Shaping a minibinder for a putative pterin-4-alpha-carbinolamine dehydratase

Target, a putative pterin-4-alpha-carbinolamine dehydratase from Betaproteobacteria: MNPLLTQKCKPLEGGQPMGPSEIEAHLRQSDGWTLKDGAIEKTYTFRNYHETMAFVNALAWIAHAEDHHPDLLVKYSSCQVRFNTHSVGGISINDFICAAKADALLG

Starting binder, 88 residues: ESILERIFRKEEAVVDELEVRAARNPDSPVGRVELELLAAQKKLMDAEKKIFLEGDVSGPSIEELFAARREFAEVQKRYQAEKRKAAQ

Predicted structure:
């Protein structure tokens, strides 16, 4: 079980972004997530737009609960999810907490 | 359990946890509207389940879905307005 599933995103005041080795360690535990252009991202695929939008709506409630929101690119049968943490200018543990919770919607 | 059933169940669990959290501060203007938003979401999910999980595509079920969507959208506008006021 991913231990991040029980954690809560917290405000990060003027903190430092994760360094590359820490990011890589978390990505190894985060199937399908990769670092690209300053965010971690994963594309989920579905059978149709209804399943795609159901996932999007459920993820929106996770983002509401964590007060940490992704960028989304929604297509007919896929949704690309991107997380980063603007307050630290990079990647934080909050990004990986939310990635784990997004994955858990399907697992 | 189908993928759609799982997504609905997981979403409902998040909404239930949010209701517990919001109920701790029921007298705040943001908290009161958040409770309304969560209630509207549960009505919307119930309407969606009738159509997409139970296959009930009758006229009344479709009207219930549209009414729930309209209510959610109206409450969401009020929620955002209350959040903006609280941030000032």
């Amino acid at each position: 079980m991913n231990p991040l599933l029980t954690q809560k995103c917290k405000p990060l005041e003027g903190g430092q972004p994760m360094g590359p080795s820490e990011i890589e360690a978390h990505l190894r535990q985060s199937d399908g997530w990769t670092l690209k252009d300053g965010a971690i991202e994963k594309t989920y695929t579905f059978r149709n737009y209804h399943e795609t939008m159901a996932f999007v709506n459920a993820l929106a409630w996770i983002a509401h609960a964590e007060d940490h929101h992704p960028d989304l690119l929604v297509k007919y049968s896929s949704c690309q999810v991107r997380f980063n943490t603007h307050s630290v200018g990079g990647i934080s543990i909050n990004d990986f907490i939310c990635a784990a919770k997004a994955d858990a919607l399907l697992g | 359990e189908s993928i759609l059933e799982r997504i609905f169940r997981k979403e409902e669990a998040v909404v239930d946890e949010l209701e517990v959290r919001a109920a701790r501060n029921p007298d705040s203007p943001v908290g009161r509207v958040e409770l309304e938003l969560l209630a509207a979401q549960k009505k919307l999910m119930d309407a969606e389940k009738k159509i997409f999980l139970e296959g009930d595509v009758s006229g009344p079920s479709i009207e219930e879905l549209f009414a729930a969507r309209r209510e959610f959208a109206e409450v969401q506008k009020r929620y955002q307005a209350e959040k903006r006021k609280a941030a000032q």

The site is largely helical. The binder's first helix runs from target His50 past Ala54, Phe55 and Ala58 to Trp61, Ile62, His64 and Ala65, and also meets Ala104, Leu105 and Leu106 near the target's C-terminus. Its second and third helices add contacts with His50, Trp61 and His64. All structures and binding changes here are computed predictions, not measurements.

Each variant is built on the current lead, initially the starting binder. Replacements are always in the binder, and the residues they touch belong to the target.

Any binding benefit from Leu4→Met/Val14→Phe? In the first helix, Leu4 rests on target His50, and Val14 on Trp61 and Ile62. None: the pair is a large predicted liability, and no reliable bound arrangement emerges. A phenyl ring may be too bulky for valine's space, though the more flexible methionine could also contribute.

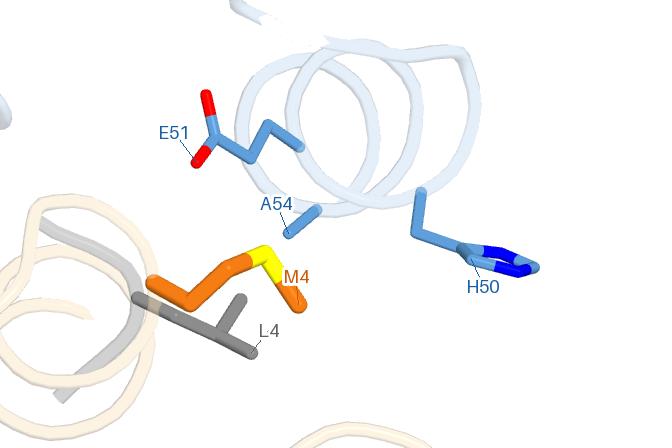
Leu4→Met near target His50, Glu51 and Ala54, with the old side chain gray, the new one orange and target residues blue. These views use one predicted model apiece and draw its polar contacts as dashes; the text goes by what most predictions agree on, which may be fewer bonds.

What is the verdict on Ile7→Asn/Phe52→Asp? Ile7 lies against target Ala54, Phe55 and Leu106, while Phe52, in the second helix, touches His50. Strongly detrimental, by prediction. The binder has no dependable placement. Both replacements turn nonpolar contacts polar, and asparagine seems particularly ill suited to a hydrophobic patch.

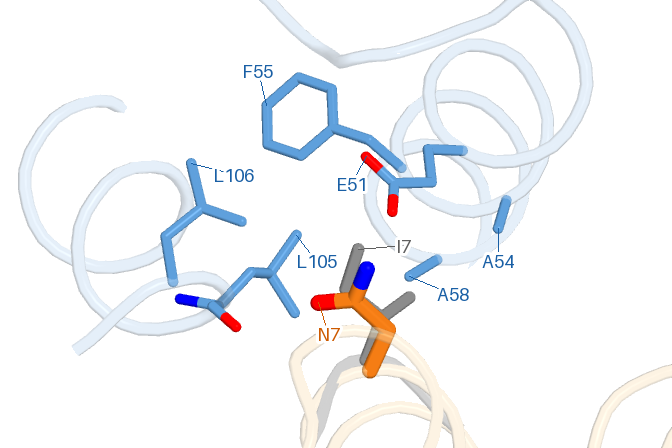
Ile7→Asn, overlaid on the lead's pose, among target Ala54, Phe55 and Leu106.

How would you characterise the effect of Ile3→Leu/Phe8→Leu? Both sit in the first helix, where Ile3 grazes target Leu106 and Phe8 has no lasting contact. Favourable: predicted binding improves, and this variant becomes the current lead. Leu3 now packs against target Phe46, while Leu8 stays out of contact. The new hydrophobic contact is a plausible cause, although leucine's liking for helices could help at either position.

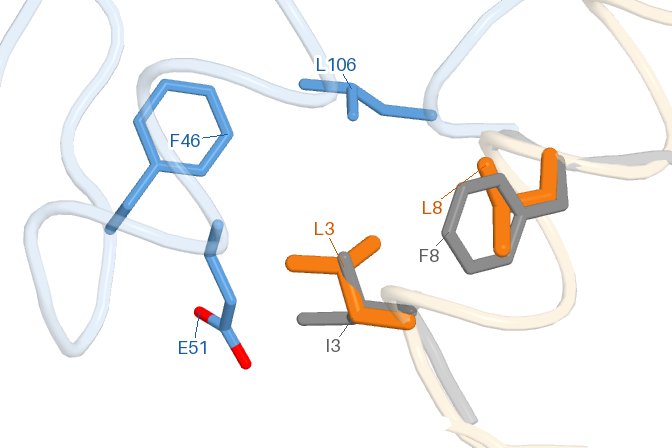
Ile3→Leu/Phe8→Leu with target Phe46, Glu51 and Leu106.

Does binding gain from Leu4→Gln/Glu11→Met? Leu4 touches target His50; Glu11, in the first helix, lies against Ala58 and Trp61 and hydrogen-bonds to the latter. No, predicted binding falls sharply. Gln4 only brushes His50 and Ala54. Met11 packs against Asn57, Ala58 and Trp61 but lacks the hydrogen bond, which binder Gln41 now makes to Trp61. Looser packing at position 4 or lost polarity at 11 could be responsible.

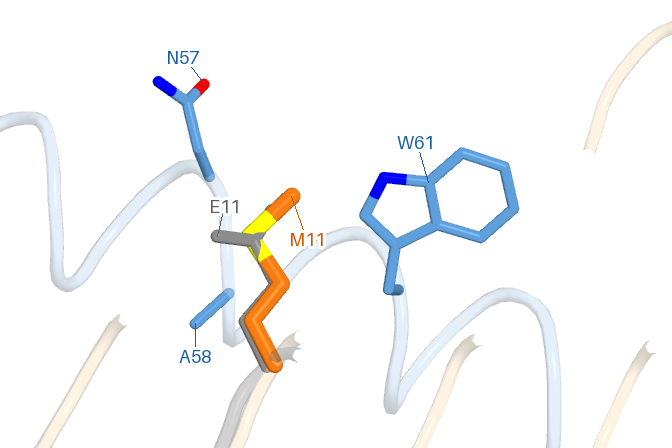
Glu11→Met beside target Asn57, Ala58 and Trp61.

And the verdict on Leu4→His/Glu34→Asp? Leu4 contacts target His50, and Glu34, in the second helix, hydrogen-bonds to His64. Heavily detrimental in the model, which finds no trustworthy complex. Aspartate keeps the charge but may be too short to reach His64, and histidine may pack less well than leucine.

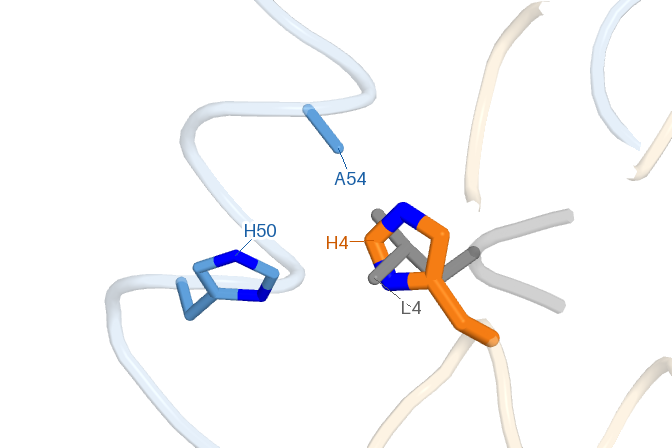
Leu4→His near target His50 and Ala54.

What does Arg6→Lys/Glu11→His do to binding? Arg6, in the first helix, packs against target Leu106 and hydrogen-bonds to its backbone; Glu11 bonds to Trp61. Predicted binding suffers greatly, leaving the binder's position uncertain. Lysine preserves a long, positive side chain, so the rigid histidine ring beside Trp61 is the likelier problem.

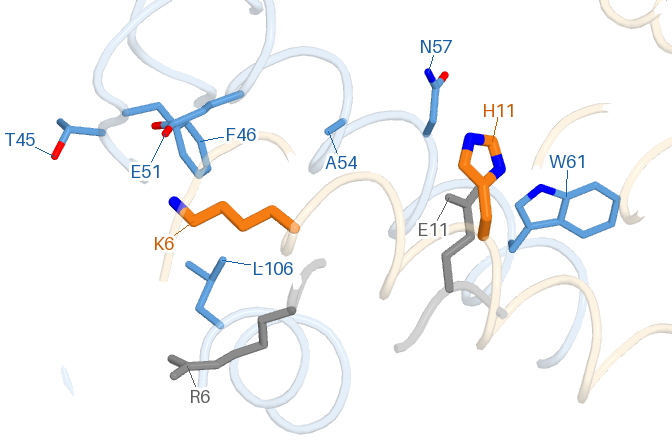
Arg6→Lys/Glu11→His, overlaid on the lead's pose, with target Ala54, Asn57, Trp61 and Leu106.

Is there a benefit from Lys10→Leu/Glu11→Lys? Lys10, in the first helix, hydrogen-bonds to the backbone of target Ala104 and leans on Leu105, while Glu11 engages Ala58 and Trp61. None is predicted; this is a major liability, with no convincing docked structure. Leucine cannot donate lysine's hydrogen bond, and lysine cannot accept glutamate's, so either loss may matter.

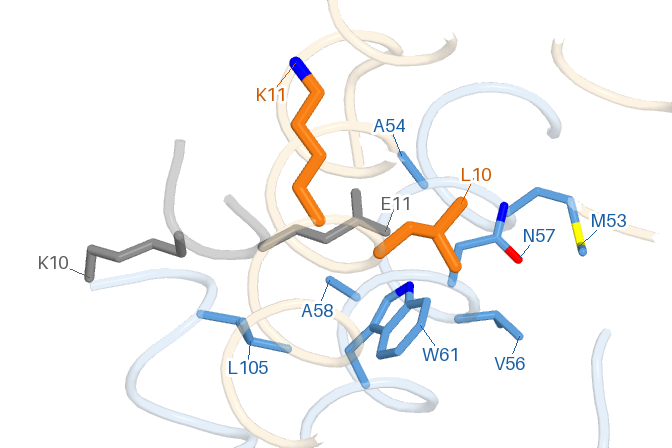
Lys10→Leu/Glu11→Lys, overlaid on the lead's pose, near target Ala58, Trp61 and Leu105.

Your verdict on Leu3→Gln/Phe52→Val? Leu3 packs against target Phe46, and Phe52 against His50. Roughly neutral, by prediction, so the lead stays. Gln3 hydrogen-bonds to target Glu51 and touches Leu106, Val52 makes no lasting contact, and binder Leu4 shifts from His50 to Glu51. The new contacts may offset the lost ones, suggesting an adaptable edge of the interface.

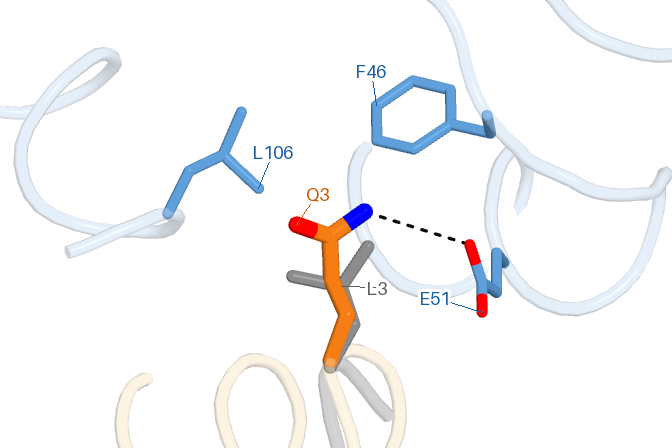
Leu3→Gln with target Phe46, Glu51 and Leu106.

How does Leu3→Lys/Ile7→Leu affect binding? Leu3 meets target Phe46, and Ile7 fills the patch formed by Ala54, Phe55 and Leu106. Very unfavourably in the prediction, which settles on no credible binding mode. Since position 3 has already accepted polar glutamine, Ile7's branching pattern may be what matters, though lysine's charge cannot be excluded.

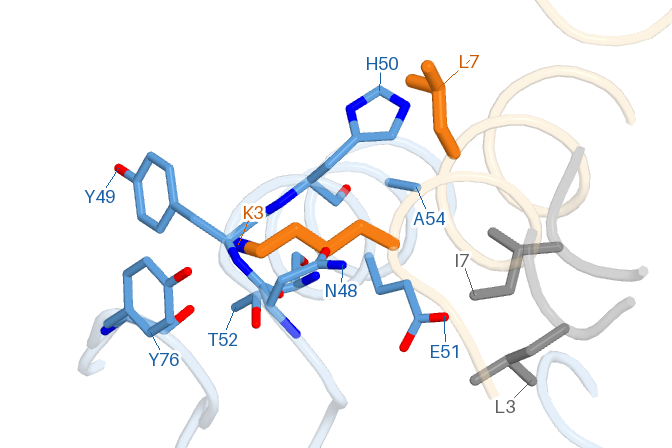
Leu3→Lys/Ile7→Leu, overlaid on the lead's pose, near target His50, Glu51 and Ala54.

Any benefit from Glu11→His/Leu53→Val? Glu11 touches target Ala58 and Trp61, whereas Leu53, in the second helix, has no regular target partner. None, and the predicted loss is large. The binder adopts a different pose, in which neither new residue keeps a target contact. With His11 now in two much poorer variants, suspicion falls on it, although valine could also weaken the second helix.

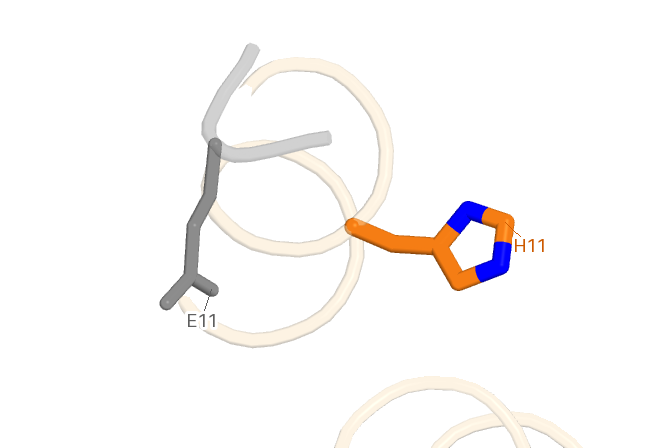
Glu11→His, with the earlier binder overlaid on the variant's pose and no target residue near enough to draw.

What is the verdict on Arg6→Lys/Glu11→Gln? Arg6 bonds to the backbone of target Leu106, and Glu11 to Trp61. Neutral: predicted binding is about the same, and the lead is retained. Lys6 keeps both the backbone bond and the packing on Leu106. Gln11 lies against Ala58 and Trp61 without the hydrogen bond. Position 11 therefore seems to depend more on glutamate's shape and polarity than on its charge or that bond, and His11 looks more to blame for the earlier Lys6 variant.

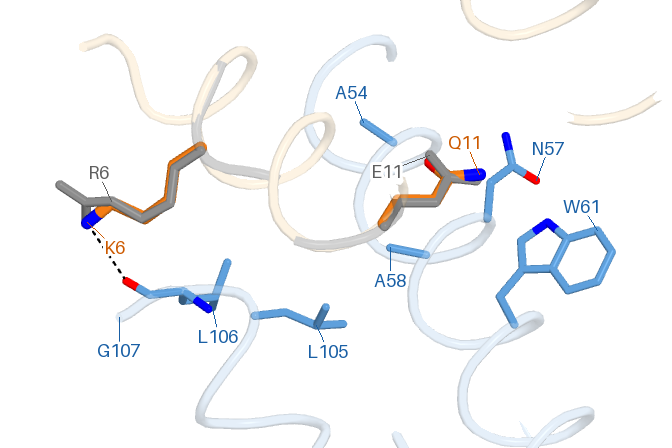
Arg6→Lys/Glu11→Gln with target Ala58, Trp61 and Leu106.

How would you describe the effect of Arg6→Met/Glu34→Asp? The old residues hydrogen-bond to the target's Leu106 backbone and to His64, respectively. Unfavourable: modelled binding drops steeply, and no pose can be trusted. Methionine has no side-chain donor for the backbone, and aspartate has less reach, so both attachments may be compromised.

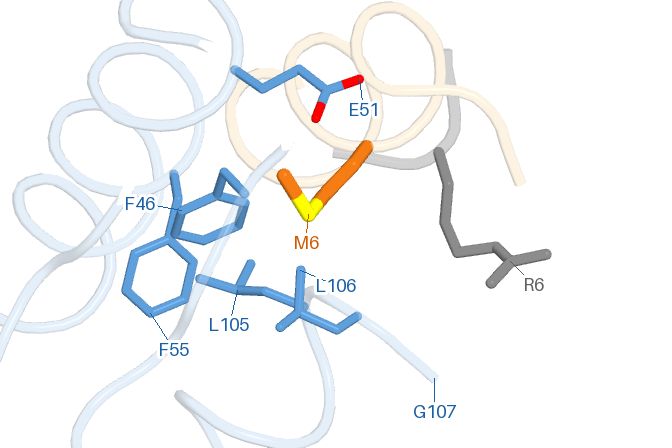
Arg6→Met, overlaid on the lead's pose, near target Leu105, Leu106 and Gly107.

Does Lys10→Phe/Glu34→Tyr bring a binding benefit? Lys10 holds target Ala104 and Leu105, and Glu34 bonds to His64. No, it carries a severe predicted cost, with the complex left undefined. Phenylalanine cannot make lysine's backbone bond, and tyrosine may be too bulky to take over from glutamate. Their separate effects are unknown.

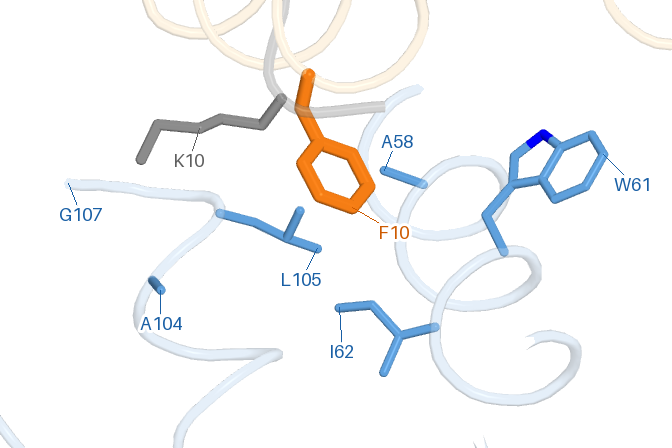
Lys10→Phe among target Trp61, Ile62, Ala104 and Leu105.

The verdict on Val15→Ala/Leu37→Tyr? Val15, in the first helix, and Leu37, in the second, both press on target Trp61. Markedly detrimental, according to a prediction that yields no secure placement. Alanine may leave a gap beside the indole ring, while tyrosine may crowd it.

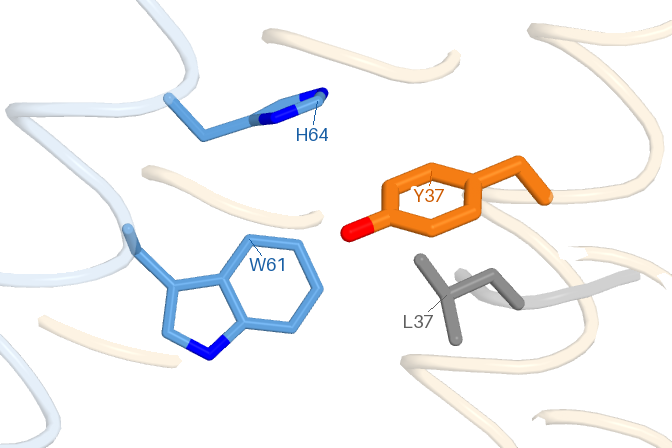
Leu37→Tyr beside target Trp61 and His64.

What effect does Arg6→Leu/Leu37→Gln have on binding? Arg6 bonds to the backbone of target Leu106, and Leu37 covers part of Trp61. Binding is expected to suffer badly, and the docking is unreliable. Leucine removes a hydrogen-bond donor and glutamine puts a polar group against the aromatic ring; either could explain the loss.

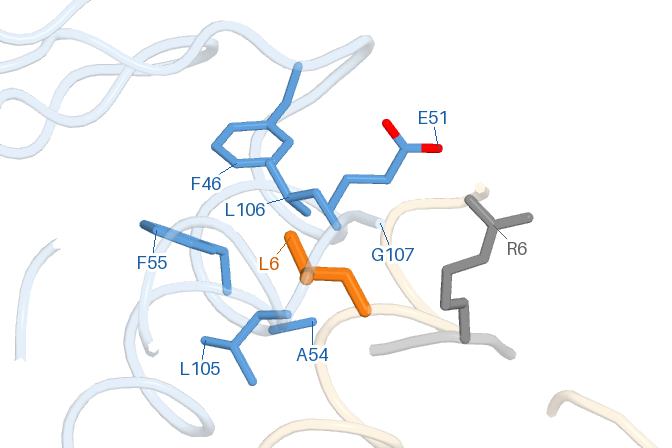
Arg6→Leu, overlaid on the lead's pose, near target Phe55, Leu105 and Leu106.

Any binding benefit from Phe52→Leu/Glu64→Ala? Phe52 touches target His50, while the binder's Glu64, in the third helix, has no persistent target contact. Yes, a predicted benefit, making this the current lead. Leu52 keeps the His50 contact, Ala64 remains out of contact, and binder Leu4 moves from His50 to Glu51. That shift also occurred in the neutral Val52 variant, so the contacts do not readily explain the gain. Leucine may fit better, or alanine may steady its helix.

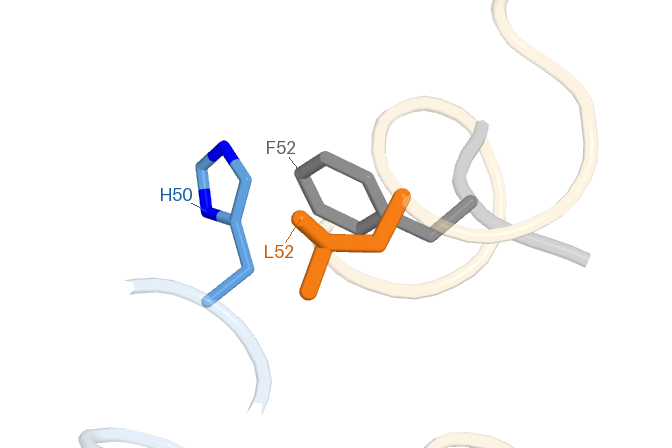
Phe52→Leu against target His50.

What is the verdict on Val14→Ile/Leu18→Ile? In the first helix, Val14 touches target Trp61 and Ile62, and Leu18 touches Trp61, His64 and Ala65. Beneficial, by prediction, and the variant takes the lead. Both isoleucines keep the same partners, while binder Arg21 loses its hydrogen bond to the backbone of target Ala65. Snugger packing around Trp61 may outweigh that loss, though neither replacement is tested alone.

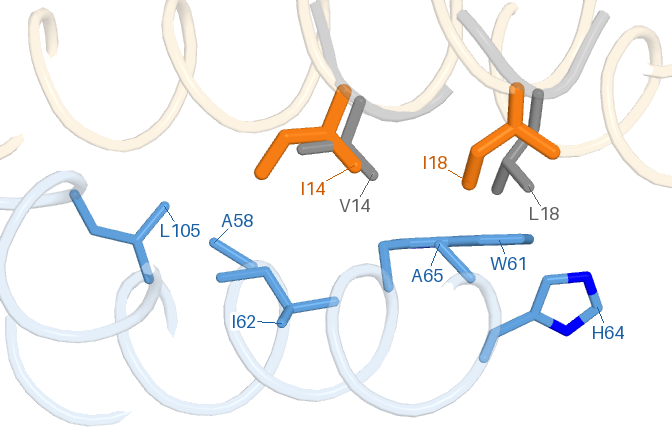
Val14→Ile/Leu18→Ile with target Trp61, Ile62, His64 and Ala65.

This variant is the best overall, carrying Ile3→Leu/Phe8→Leu/Val14→Ile/Leu18→Ile/Phe52→Leu/Glu64→Ala. It is predicted to bind far better than the starting design, with a confidently modelled interface.

Final binder: ESLLERILRKEEAIVDEIEVRAARNPDSPVGRVELELLAAQKKLMDAEKKILLEGDVSGPSIEALFAARREFAEVQKRYQAEKRKAAQ

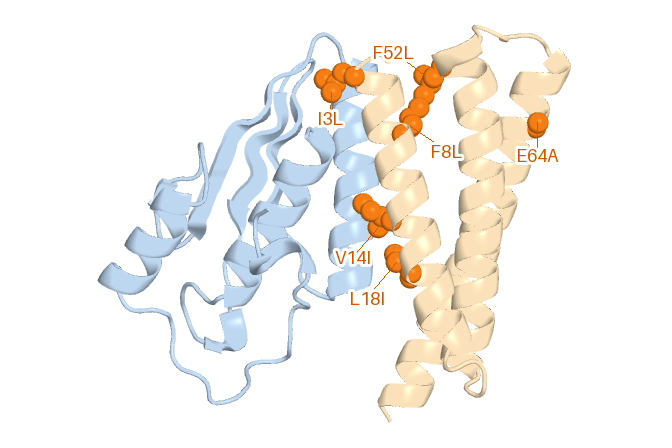
The final complex, with the target pale blue, the binder pale orange and side chains that differ from the start as orange spheres.

The predictions favour a close, mostly nonpolar enclosure of target Trp61, built from binder Ile14, Val15, Ile18, Leu37, Leu38, Gln41 and Phe72. They also favour Ile7 on the Ala54, Phe55 and Leu106 patch, and leucines at 3, 4 and 52 around Phe46, Glu51 and His50, with some latitude at 3 and 52.

Around this packing, they favour long polar side chains: arginine or lysine at 6 and lysine at 10 for the target's C-terminal backbone, glutamate or glutamine at 11 beside Trp61, and glutamate at 34 for His64.

Changes to avoid, going by the predictions, include new aromatics at 10, 14, 34 or 37; histidine, lysine or methionine at 11; nonpolar residues at 6 or 10; a shorter side chain at 15 or 34; polar residues at 4 or 37; and departures from isoleucine at 7. Because every variant pairs two replacements, these preferences remain inferences.